The starting design is a 120-residue nanobody that finds no well-defined position when modelled against its target, a pyridoxamine 5'-phosphate oxidase family protein from Weissella.

Target sequence: MANFNEYVAAAGQLLVMATAVDNQPSTRIMGFAQSTEAPNKWYLVTDPASAKVAELDANSKVAFNTMMGEGGRRISSNKGTLVRSEKTWADVKHYFEENKGFMAGHPTPEQEIILELTFPSALLASFVEAPEVINF

Starting nanobody: QVQLVESGGGLVQAGGSLRLSCAASGSIRIIYEAGWYRQAPGKQREVVATSTGNGSTYYADSVKGRFTISRDNDKNTVDLQMNNLKPEDTADYYCRALVWTRDGDAFFYWGQGTQVTVSS

All structures and binding effects are computed rather than measured, and may be mistaken. Numbering runs sequentially along each chain and follows no antibody scheme.

The predicted binding outcome for A106L, relative to the starting design, is a large gain. The nanobody now settles into place, with Leu106 of its CDR3 loop resting against the target's strand residues Leu14 and Ile29 and forming a main-chain hydrogen bond with the Ile29 backbone. Leucine probably covers a hydrophobic patch that alanine is too short to fill. This mutant becomes the incumbent, the base for further replacements.

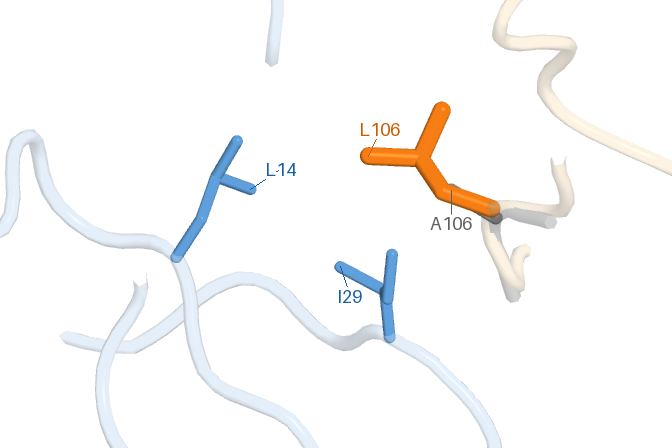
A106L is shown with the old side chain in gray, the new one in orange, and target Leu14 and Ile29 in blue. Only one of the repeated predictions is pictured each time, with dashes for its possible hydrogen bonds; the discussion ignores those that don't recur across predictions.

For R102S, the computed call is no real difference. Arginine and serine at this CDR3 position both merely graze target Asp47, so the positive charge appears to contribute little. The incumbent keeps Arg102.

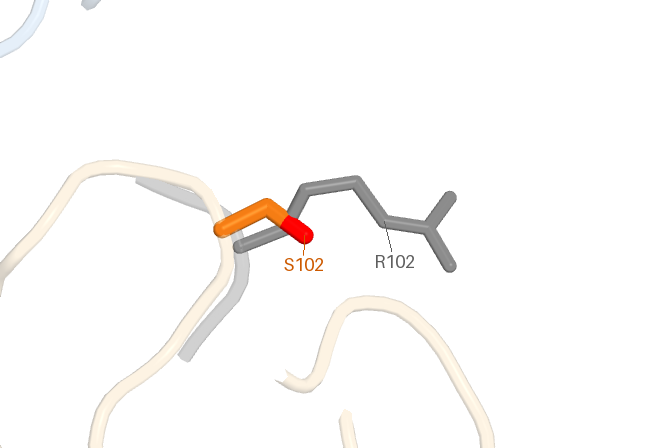
R102S is shown with no target residue near enough to draw.

The I30T mutant, modelled with the target, is seemingly a stronger binder and becomes the incumbent. Both side chains lie against Ala104 in a target helix, so the contacts do not explain the gain. The smaller, more polar threonine may simply suit this part of CDR1 better.

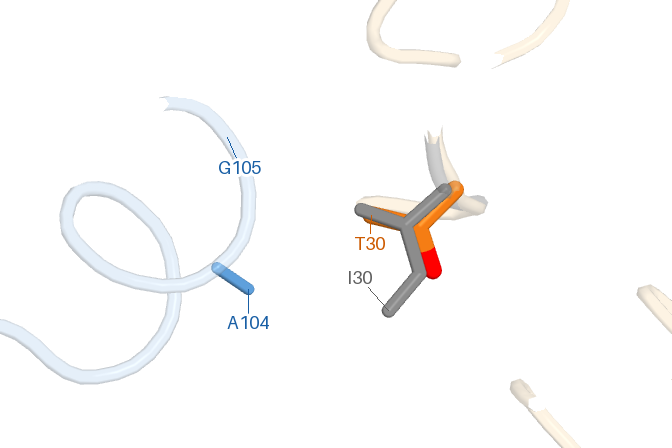
I30T appears beside target Ala104 and Gly105.

Owing to L98I, the complex is predicted to weaken greatly. Leu98 in CDR3 only brushes target Leu14 and Ile29, and isoleucine keeps no lasting contact. Such light contacts hardly account for the loss; branching nearer the backbone may disturb the loop. Leucine stays.

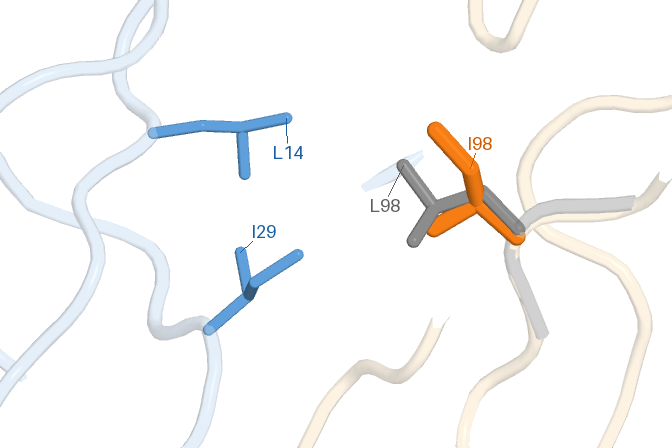
L98I is drawn with target Leu14 and Ile29.

The expected outcome for W100Q, against the incumbent, is a large loss. Trp100 in CDR3 lies against target Phe102, Gly105 and His106 and hydrogen-bonds to the backbone of Gly101, whereas the mutant has no reliable placement. Glutamine can donate a hydrogen bond but presumably cannot replace the broad indole surface.

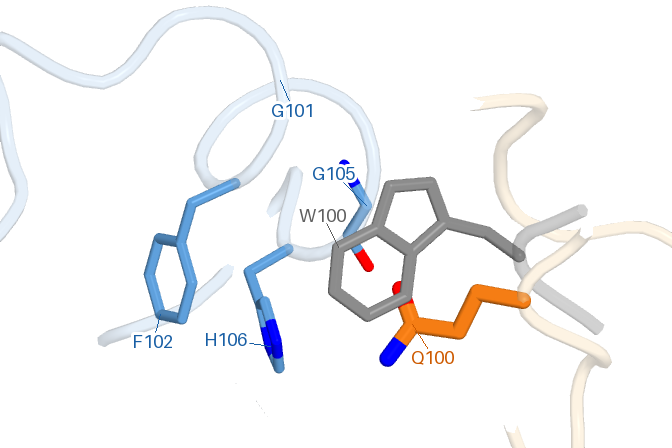
W100Q is overlaid on the incumbent's pose, with target Gly101, Phe102, Gly105 and His106.

For R29L/D105L, the prediction is much worse binding. In the incumbent, Arg29 of CDR1 hydrogen-bonds to the backbone of target Gly105, while Asp105 of CDR3 rests against target Arg28 and forms a salt bridge with Lys52. Leucine side chains can make neither polar interaction, and the mutant's position becomes uncertain. The loss cannot be assigned to either replacement alone.

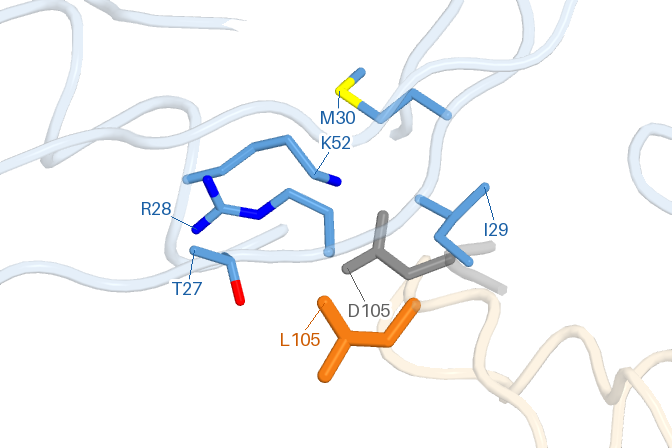
D105L is overlaid on the incumbent's pose, near target Arg28, Lys52 and their neighbours.

Modelled in the complex, Y32K appears to be a far weaker binder. Tyr32 in CDR1 sits against target Leu14 and Gly101, spanning strand and helix, and with lysine no clear binding mode remains. A flexible, charged chain is probably a poor substitute for a flat ring on this largely nonpolar surface.

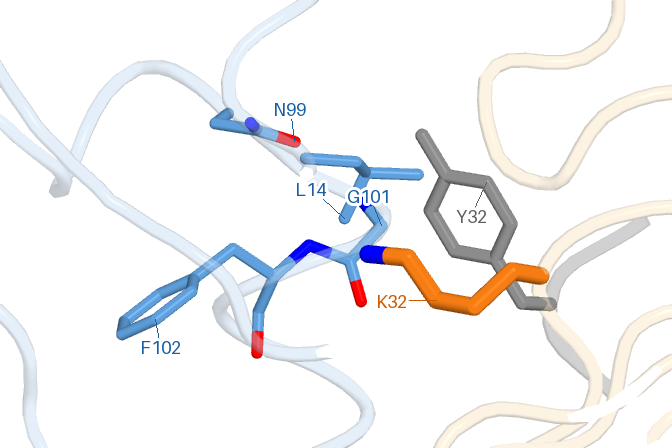
Y32K is laid onto the incumbent's pose beside target Leu14, Asn99, Gly101 and Phe102.

With D105E, the modelled complex weakens sharply. Glutamate contacts and forms salt bridges with both Arg28 and Lys52 of the target, where aspartate bridges only to Lys52, but binder Leu106 loses its contact with target Leu14. The longer side chain may shift CDR3, gaining a charge pair at the expense of more valuable hydrophobic packing. Aspartate is retained.

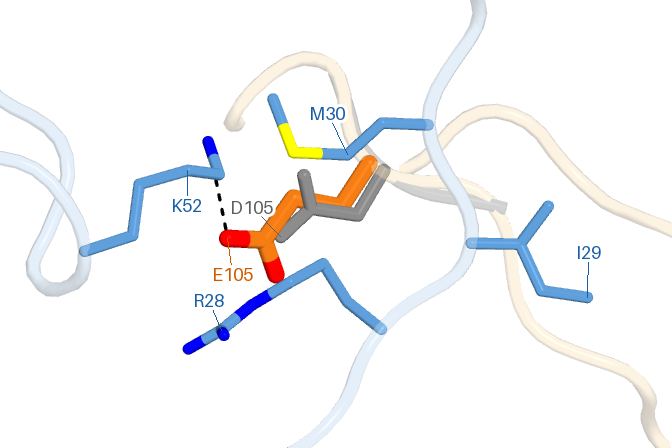
D105E is shown with target Arg28, Ile29, Met30 and Lys52.

The computed outcome for Y32F, compared with the incumbent, is a loss. Phenylalanine keeps tyrosine's contacts with target Leu14 and Gly101, which may be why it costs less than lysine. The hydroxyl seems to matter as well, although the contacts do not show why.

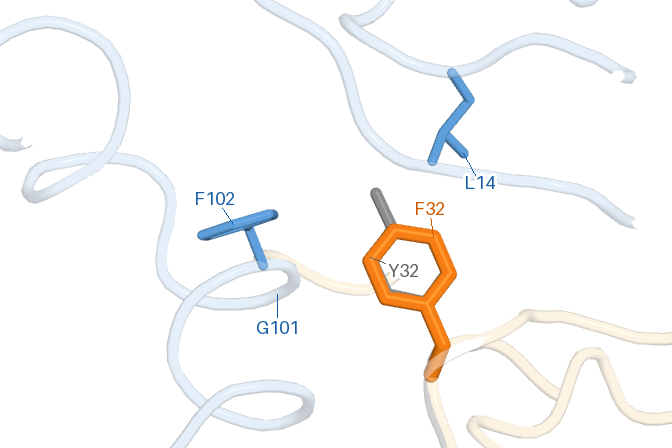
Y32F appears with target Leu14, Gly101 and Phe102.

For R29T/Y32S, the predicted call is far worse. The mutant has no settled position on the target. Threonine is probably too short to reach the target's Gly105 backbone as arginine does, and serine lacks the ring that covers target Leu14 and Gly101, but their separate effects are unresolved.

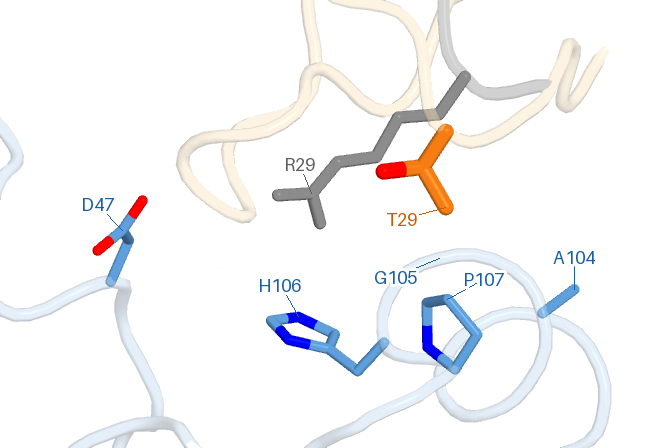
R29T is drawn with target Asp47, Ala104, Gly105, His106 and Pro107.

The L106I mutant, as modelled, seems a much weaker binder. Leucine's packing against target Leu14 and Ile29, with its backbone hydrogen bond, gives way to an ill-defined complex. The two side chains are equal in size and similarly hydrophobic, so shape is the likely cause: isoleucine branches beside the very backbone that pairs with the target strand.

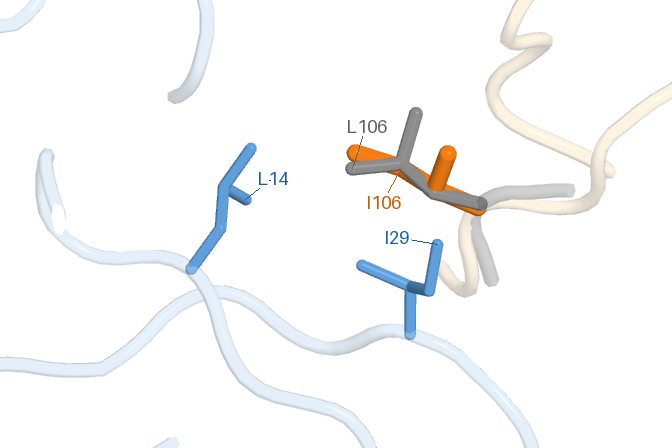
L106I is shown beside target Leu14 and Ile29.

Owing to W100D, the complex is expected to weaken severely. The ring that meets the target at Gly101, Phe102, Gly105 and His106 is gone, and the nanobody no longer docks convincingly. As with glutamine, lost surface is a plausible cause, here perhaps compounded by the cost of burying a charge.

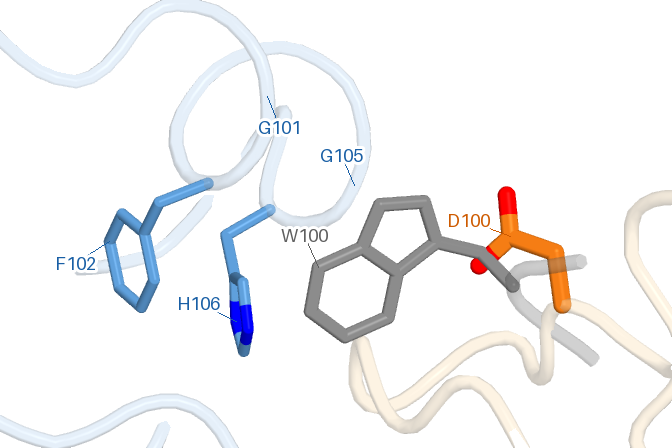
W100D appears with target Gly101, Phe102, Gly105 and His106.

The predicted outcome for G53S/N54D, set against the incumbent, is a gain. In CDR2, Ser53 skims target Lys100 and Gly101 just as glycine does, while Asp54 gives up asparagine's faint contact with Lys100. These contacts do not explain the improvement. A stiffer loop or longer-range attraction to the lysine could contribute, but neither replacement is tested alone. Both are carried forward.

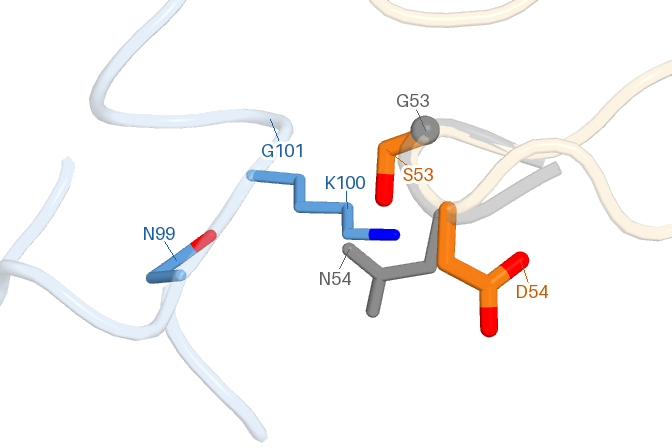
G53S/N54D is drawn with target Asn99, Lys100 and Gly101.

For D105Y, the computed verdict is much worse. A bulky, neutral ring replaces the carboxylate beside target Arg28 and Lys52, and no dependable arrangement emerges. Together with the glutamate result, this suggests that the site needs both a negative charge and a short side chain.

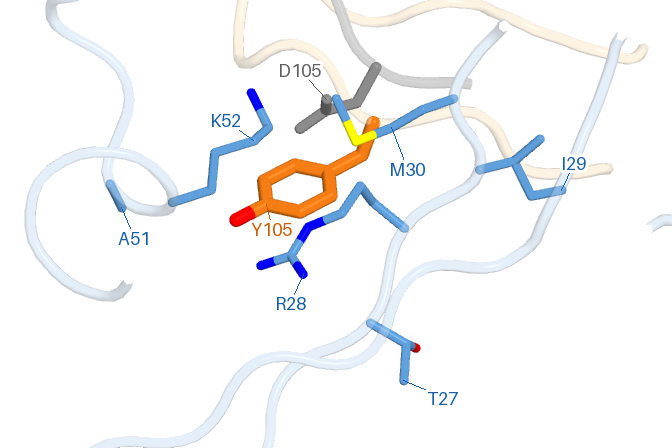
D105Y is overlaid on the incumbent's pose, among target residues including Arg28, Ala51 and Lys52.

Modelled with the target, W100L/L106F is seemingly a far weaker binder. It alters both the tryptophan against target Phe102 and the leucine against target Leu14 and Ile29, leaving the nanobody's orientation unresolved. Both new residues are hydrophobic, so that property alone appears insufficient, though either replacement could be responsible. Neither is kept.

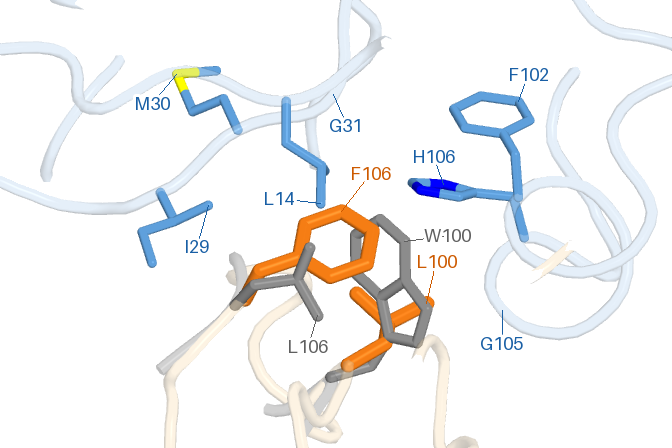
W100L/L106F is shown with target residues including Leu14, Ile29, Phe102 and His106.

With G104A, the complex is predicted to strengthen. Gly104 in CDR3 makes only glancing contact with target His106, whereas alanine sits against target Thr46. The added methyl group plausibly fills a small gap and may also steady the loop. The replacement is kept.

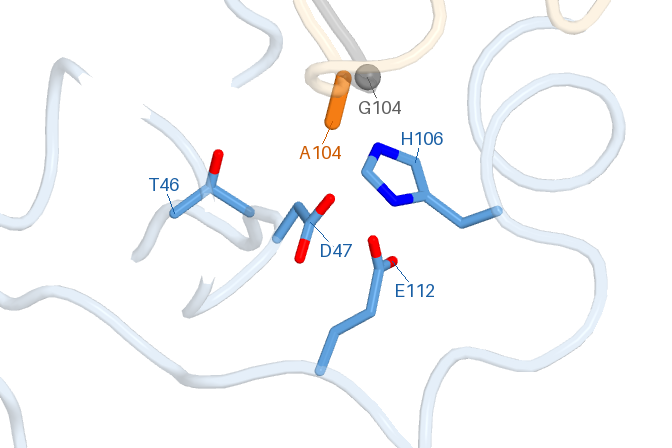
G104A appears with target Thr46, Asp47, His106 and Glu112.

The best design overall is I30T/G53S/N54D/G104A/A106L, which has a well-defined modelled interface and is predicted to bind far better than the starting nanobody.

Final nanobody: QVQLVESGGGLVQAGGSLRLSCAASGSIRTIYEAGWYRQAPGKQREVVATSTSDGSTYYADSVKGRFTISRDNDKNTVDLQMNNLKPEDTADYYCRALVWTRDADLFFYWGQGTQVTVSS

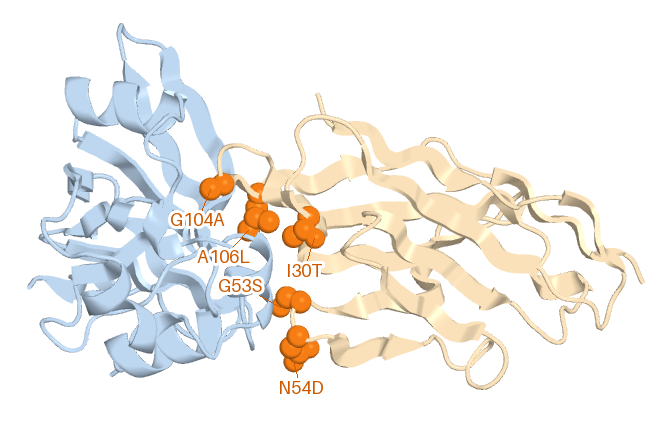
The final complex is shown with the target in pale blue, the nanobody in pale orange, and side chains that differ from the start as orange spheres.

The predictions favor a binder whose CDR3 and CDR1 span the target's strands and the nearby helix. On the strands, they favor leucine at binder position 106, covering target Leu14 and Ile29 and pairing with the Ile29 backbone. A short acidic residue, the binder's Asp105, suits target Arg28 and Lys52. At the helix, the preferred binder residues are aromatic: Trp100, with its broad ring and hydrogen bond, and Tyr32, with its hydroxyl intact. Around these, the predictions favor the binder's Ala104 against target Thr46, its Thr30 against target Ala104, and the Ser53/Asp54 pair in CDR2.

Other contacts in the final model are not tested individually. Binder Arg29 reaches the backbone of target Gly105 and forms a salt bridge with Glu112. Binder Phe107 lies against target Arg28, and binder Phe108 against target Ile29 and Met67. Binder Asp103 meets target Ser50 and Lys52, although it sits near the like-charged Asp47.

The predictions argue against isoleucine at binder positions 98 and 106, smaller polar residues at 100, loss of the tyrosine at 32, and a longer or bulky neutral side chain at 105, even when the longer one adds a salt bridge.